Designing a nanobody against L-rhamnose mutarotase

The target is L-rhamnose mutarotase from Propionibacteriaceae, an enzyme that interconverts the two anomers of the sugar rhamnose.

Target sequence: MPRYCLRGQVRPDQVAEYRRVHTEVWPEMLAALRDAGWHDYSLYVGDDGVLVGFVSTDAGDDLDAIQRRVQGPVNDRWQRSVAALFASEGAPDQAWQVLPEVFHLD

The site is a largely hydrophobic pocket formed by strands and helices, with polar and charged residues around its rim. The binder is a nanobody of 116 residues.

Starting nanobody: EVQLQASGGGLVQAGGSLRLSCAASRSLLAGAPVGWYRQAPGKQRELVASIFSDGDTDYPDSVKGRFAISRDNAENTVYLQMNSLKPEDTAVYYCNTFLVFFWPFWGQGTQVTVSS

Modelled complex:
């Protein structure tokens, strides 16, 4: 299964709220992610706001495909509900990246 | 990487109009929430228009009635029509969408300059 490593940034003064919001993700948003093919999706955020994520897809899928399939009314409502977290100043010039794998151990 | 490219900026006199375009290198904009933002020198980035998968739109009071966001899914493009422009609208304009739960990618914007 293809696996992606994602790196982004949250404002340090928003980390506590970021953590709180993601412990309360709506059941229907979770279902939308699963139905779109988001597998083993884990997010980590440090006190300095560094954000790291991992996600796997089915064979034949990729990050673009699962991102397209999650679009819809549920994701729209979710994005509206968290918009204030992501609109703020001081965001890095490169907000997030897909990082290449350097090493893997089975 | 998601790459969104804003274009269509330029110099315009107060009261004038401009239309900005936002295009992706892929069909990533189809149905995705898209926002237009602006940042003037020394100021924070602010949201000026949003469009969602159902075509619903939002605007702050500062631009409501003057700015209109629209989407052409056939061309995978989002537009921002800016009318009745004021010198206060002078800024670099960015369009964005984002991966679920991640910060929007800000890339290069397009400069809009409104002269009095």
């Amino acid at each position: 299964m293809p696996r992606y490593c994602l790196r982004g940034q949250v404002r340090p003064d928003q980390v506590a709220e970021y953590r709180r919001v993601h412990t309360e993700v709506w059941p229907e948003m979770l279902a939308a992610l699963r139905d779109a093919g988001w597998h083993d999706y884990s997010l980590y955020v440090g006190d300095d706001g560094v954000l790291v994520g991992f996600v796997s897809t089915d064979a034949g899928d990729d990050l673009d495909a699962i991102q397209r399939r999650v679009q819809g009314p549920v994701n729209d409502r979710w994005q509206r509900s968290v918009a204030a977290l992501f609109a703020s100043e001081g965001a890095p010039d490169q907000a997030w990246q897909v990082l290449p794998e350097v090493f893997h151990l089975d | 990487e998601v790459q969104l490219q804003a274009s269509g900026g330029g110099l315009v006199q107060a009261g004038g109009s401009l239309r900005l375009s936002c295009a992706a290198s892929r069909s990533l904009l189809a149905g995705a929430p898209v926002g237009w933002y602006r940042q003037a020198p020394g100021k924070q980035r602010e949201l000026v228009a949003s469009i969602f998968s159902d075509g619903d739109t939002d605007y702050p009071d500062s631009v409501k009635g003057r700015f209109a966001i629209s989407r052409d899914n056939a061309e995978n493009t989002v537009y921002l029509q800016m009318n009745s422009l004021k010198p206060e609208d002078t800024a670099v304009y960015y369009c964005n969408t984002f991966l679920v739960f991640f910060w929007p990618f800000w890339g290069q914007g397009t400069q809009v300059t409104v002269s009095s």

Residues are numbered sequentially along each chain, not by an antibody scheme. At the start, CDR3 reaches into the pocket, CDR1 lies by the target's D64, and CDR2 faces its D76 and R80. Nothing here is measured: every structure and every change in binding is computed. Each design edits the best one so far, called the incumbent, and is compared with it.

Q: Is F52K/W103M predicted to bind less well than the starting nanobody?

A: No, comparable binding is predicted. In CDR2, F52 rests on the target's D76 and R80. Lysine keeps D76 but brings a like charge near R80, whose salt bridges to the binder's D56 and D58 disappear. In CDR3, methionine trades tryptophan's contacts with the target's V10, F86 and A91 for Y18. New framework contacts with the target's W96 and P92 may compensate. Neither edit is kept.

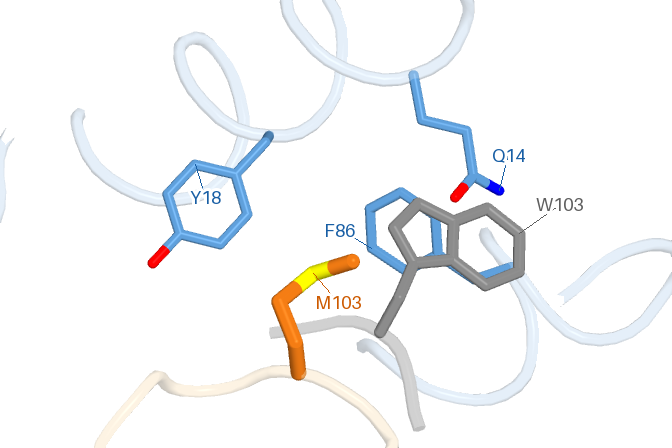
W103M near the target's Q14, Y18 and F86, with the old binder laid onto the new pose; in close-ups the old side chain is gray, the new one orange and target residues blue. Throughout, dashed lines are the polar contacts of just the one model drawn; the text goes by what most predictions agree on, which may be fewer bonds.

Q: Is binding to the target preserved with L99F?

A: Preserved and improved, by prediction. This CDR3 residue lies against the target's L6, W38, Q67 and W96 both before and after. The larger ring may fill that partly aromatic space more fully, and the binder's W103 also gains the target's L85. This design becomes the incumbent.

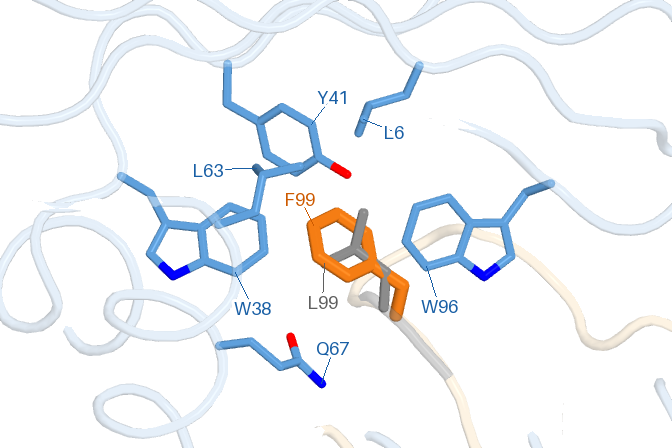
L99F among the target's L6, W38, Y41, L63, Q67 and W96.

Q: Does F99L/F101K impair binding?

A: Yes, predicted binding is severely impaired, and the binder has no reliable placement. F99L merely restores the starting residue, which points to the lysine. F101 in CDR3 is enclosed by the target's H22, V25, L33, Y41, L43 and W78, where burying a charge is probably very costly. The incumbent stands.

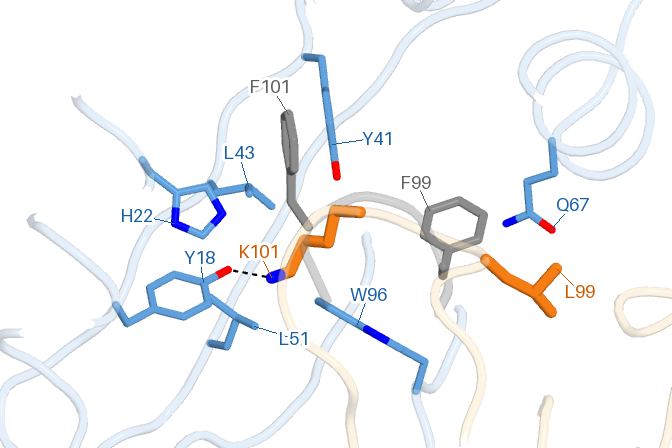
F101K and F99L with the target's Y18, H22, Y41, L43, L51, Q67 and W96.

Q: Would F101G be expected to weaken binding?

A: No, similar binding is expected. Glycine gives up all the ring's packing but keeps the backbone hydrogen bond to the target's Y18. Nothing gained explains this tolerance, though it suggests the pocket accepts empty space more readily than a charge. The edit is not kept.

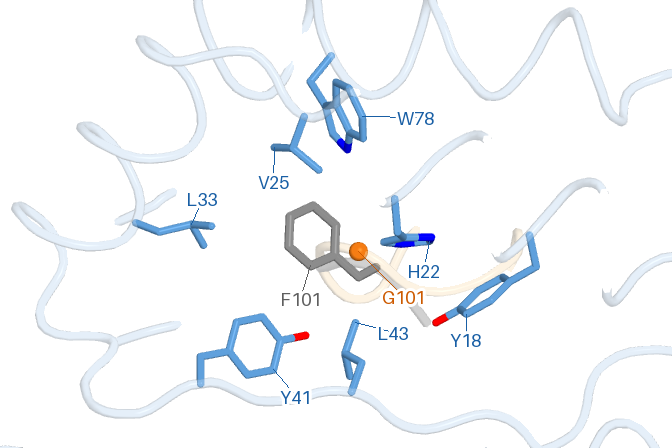
F101G with the target's Y18, H22, V25, L33, Y41, L43 and W78.

Q: Is binding preserved with L28F?

A: Yes, it is predicted to be essentially preserved. In the incumbent, this CDR1 leucine touches the target's Q67 and W96, while phenylalanine reaches only Q67. Extra bulk seems to offer little at this spot, and leucine stays.

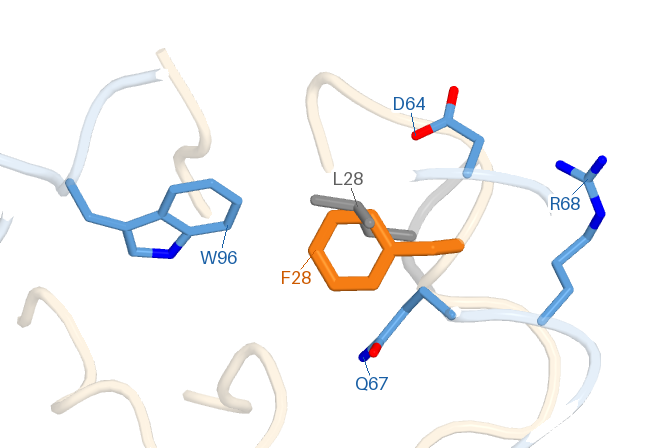
L28F near the target's D64, Q67, R68 and W96.

Q: Does A32T/P33Q impair binding?

A: Yes, the modelled binding is weaker. In CDR1, threonine settles against the target's Q71, which alanine only grazes. Glutamine keeps proline's contact with the target's Q79 but loses D76, and the salt bridge from the binder's D58 to R80 also goes. Losing proline's rigidity could unsettle the loop, but the edits cannot be judged separately. Both are dropped.

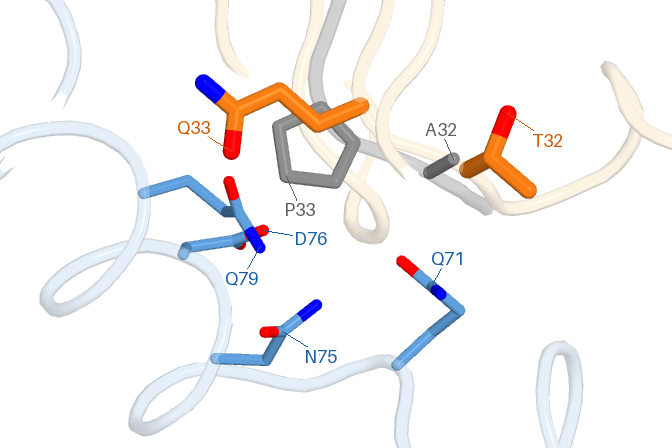
P33Q and A32T near the target's Q71, N75, D76 and Q79.

Q: Is D56Y/D58Q predicted to bind less well than the incumbent?

A: Yes, weaker binding is predicted. Both CDR2 aspartates lie near the target's R80, D58 in a salt bridge and D56 only marginally. Tyrosine finds no lasting contact, and glutamine hardly reaches the arginine. Removing both negative charges beside a positive one is a plausible cause, although earlier designs lose the bridge without a net cost. The aspartates stay.

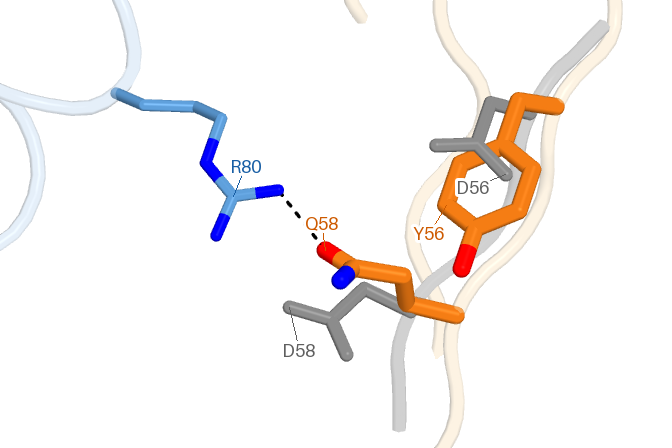
D58Q and D56Y beside the target's R80.

Q: Is binding preserved with F98Q/F99L?

A: Yes, the prediction is about level. At CDR3 position 98, glutamine keeps phenylalanine's backbone hydrogen bond to the target's Q67 and its packing against Q79 and F86, and adds a hydrogen bond to Q79. Leucine at 99 keeps the ring's neighbours and adds the target's L63. Since leucine alone fares worse than phenylalanine, glutamine may be making up the difference. The incumbent is unchanged.

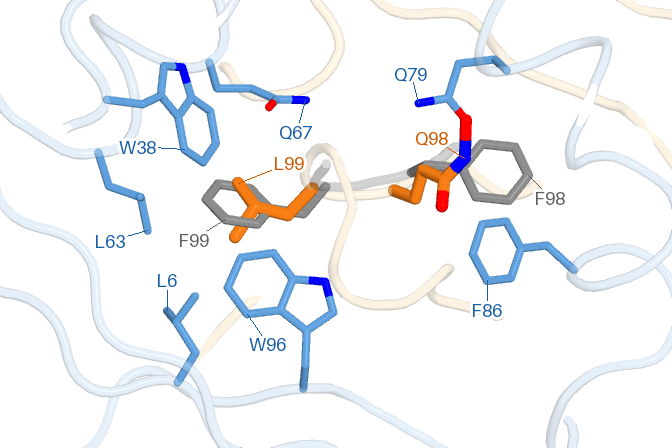
F99L and F98Q with the target's L6, W38, L63, Q67, Q79, F86 and W96.

Q: Does L28G/V100S impair binding?

A: No, predicted binding is left intact. Glycine in CDR1 exchanges packing against the target's Q67 and W96 for a backbone hydrogen bond to D64. Serine in CDR3 loses valine's contacts with the target's M29, L33 and W38 and its backbone bond to Y41. The binder's F98 moves its backbone bond from Q67 to Q79. These changes do not readily explain the even result, and neither edit is kept.

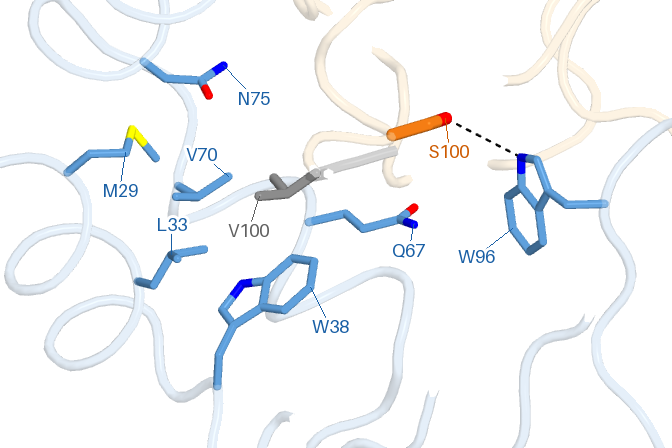
V100S with the target's M29, L33, W38, Q67, V70, N75 and W96.

Q: Would F101L be expected to weaken binding?

A: No, better binding is expected. Leucine still fits against the target's V25, L33, Y41 and W78, though it no longer reaches L43. Its backbone now hydrogen bonds to H22 as well as Y18. A smaller hydrophobic side chain may let the loop seat better while retaining packing that glycine lacks. This is the new incumbent.

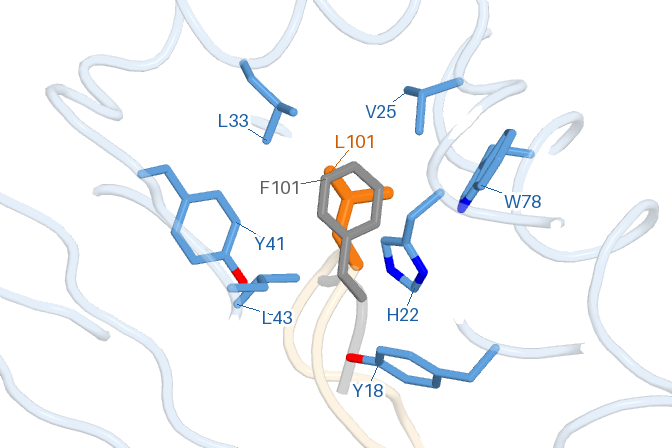
F101L among the target's Y18, H22, V25, L33, Y41, L43 and W78.

Q: Is binding preserved with V100I/F102Y?

A: No, predicted binding is greatly reduced, and the binder shifts position. Isoleucine keeps only the target's W38, losing L33, V70 and the backbone bonds to Y41 and Q67. Tyrosine loses phenylalanine's packing against the target's L6, R7, L43, L51 and W96, along with its backbone bond to Y18. An added methyl and a hydroxyl may overfill this part of the pocket, though either could be responsible. Both CDR3 edits are dropped.

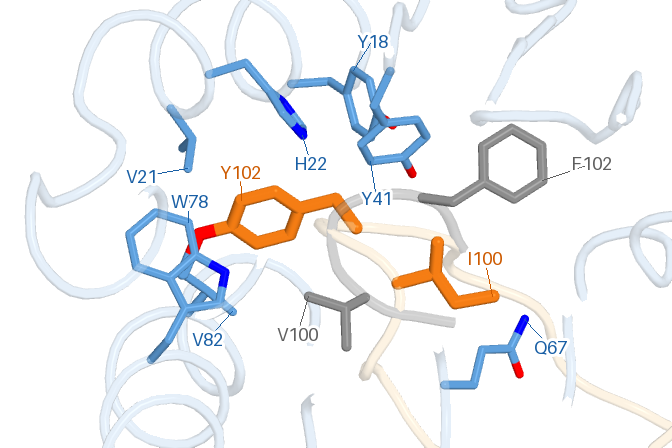
F102Y and V100I with the target's Y18, V21, H22, Y41, Q67, W78 and V82.

Q: Does F98E/F105Q impair binding?

A: No, it improves predicted binding. Glutamate keeps the contacts of position 98 and adds a hydrogen bond to the target's Q79. Later in CDR3, F105 simply leans on the target's W96, whereas glutamine also touches A95 and hydrogen bonds to the backbone of W96. The binder's W103 gains a backbone bond to W96 too. These polar links may account for the gain, and the pair enters the incumbent together.

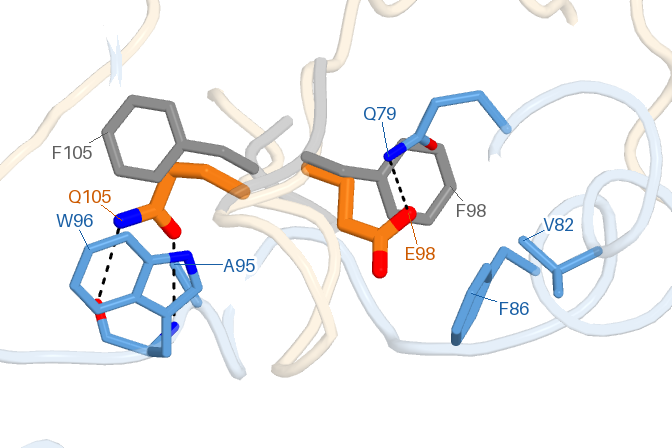
F98E and F105Q near the target's Q79, V82, F86, A95 and W96.

Q: Is A32G predicted to bind less well than the incumbent?

A: No, much the same binding is predicted. This CDR1 alanine now rests against the target's Q71, and glycine all but loses that contact, while the binder's Q105 gains a hydrogen bond to W96. The methyl group appears to matter little. Alanine stays.

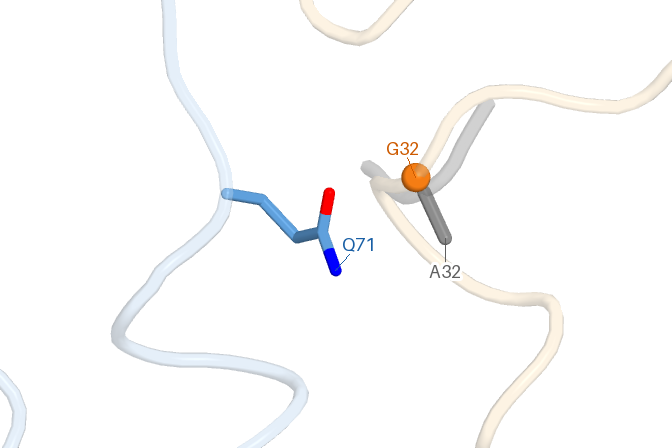
A32G beside the target's Q71.

Q: Is binding preserved with F52W/E98I?

A: It is predicted to be preserved and improved. Tryptophan covers the target's D76 and R80 as phenylalanine does, and its broader ring may suit the arginine's flat, charged group. Isoleucine gives up the hydrogen bond to the target's Q79 but keeps the packing against Q79 and F86 and the backbone bond to Q67. With no new partners, the contacts do not show which edit helps. Both are carried forward.

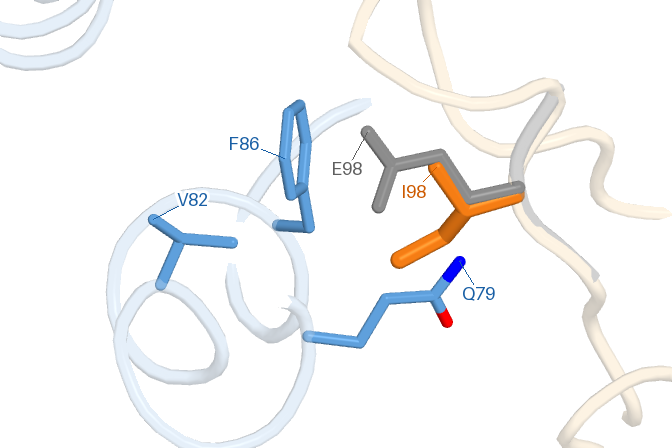
E98I near the target's Q79, V82 and F86.

Q: Does A32G/W103G impair binding?

A: No, computed binding holds about steady. Position 32 again lets go of the target's Q71. Removing W103 sacrifices packing against the target's Q9, V10, Y18, L51, F86 and E89, plus hydrogen bonds to Q9 and W96. The binder's F102, P104 and W106 pick up G8, E89 and A91 respectively, which may partly explain why so large a loss is tolerated. The incumbent stands.

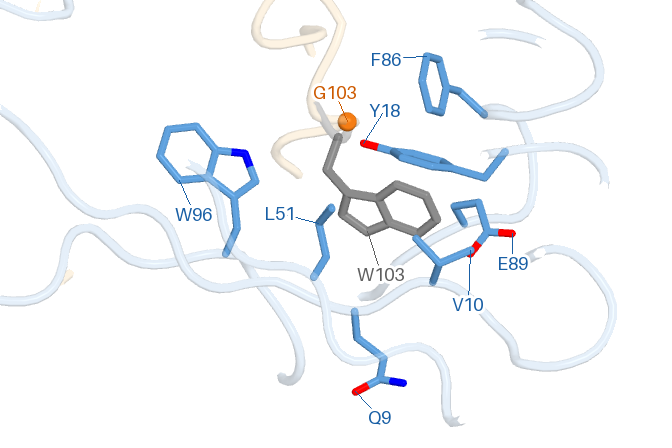
W103G with the target's Q9, V10, Y18, L51, F86, E89 and W96.

Q: Would W52N be expected to weaken binding?

A: Yes, poorer binding is expected. Asparagine still touches the target's D76 but not R80, and the binder's D56 and D58 lose their salt bridges to that arginine. Tryptophan may help hold R80 in place. F52K/W103M loses the same contacts without a net cost, however, so they may not be the whole explanation. Tryptophan stays.

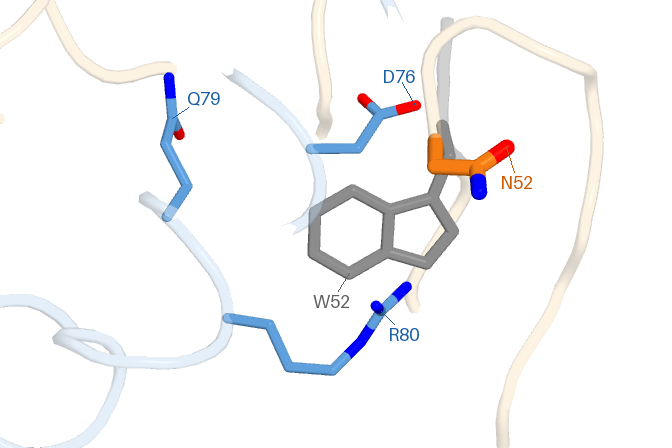
W52N near the target's D76, Q79 and R80.

The best design overall is the incumbent produced by F52W/E98I. It differs from the start by F52W/F98I/L99F/F101L/F105Q and is predicted to bind far better, with a confidently modelled interface.

Final nanobody: EVQLQASGGGLVQAGGSLRLSCAASRSLLAGAPVGWYRQAPGKQRELVASIWSDGDTDYPDSVKGRFAISRDNAENTVYLQMNSLKPEDTAVYYCNTIFVLFWPQWGQGTQVTVSS

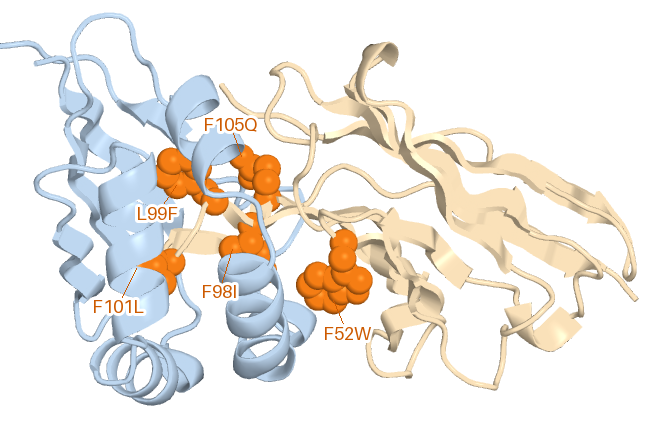
The whole final complex, with the target pale blue, the binder pale orange and side chains that differ from the start as orange spheres.

For this target, the predictions favor a hydrophobic CDR3 tip anchored by backbone hydrogen bonds to the target's Y18, H22, Y41 and Q67. They favor phenylalanine at binder position 99, leucine at 101, and retaining V100 and F102. Nearer the rim, they favor glutamine at 105 beside the target's W96, and isoleucine at 98 together with tryptophan at 52, though each was introduced as part of a pair. Aspartates at 56 and 58 complement the target's R80. Positions 28 and 103 appear forgiving, as does shrinking 32. The predictions argue against lysine at 101, enlarging 100 and 102 together, asparagine at 52, removing both aspartates, and A32T/P33Q.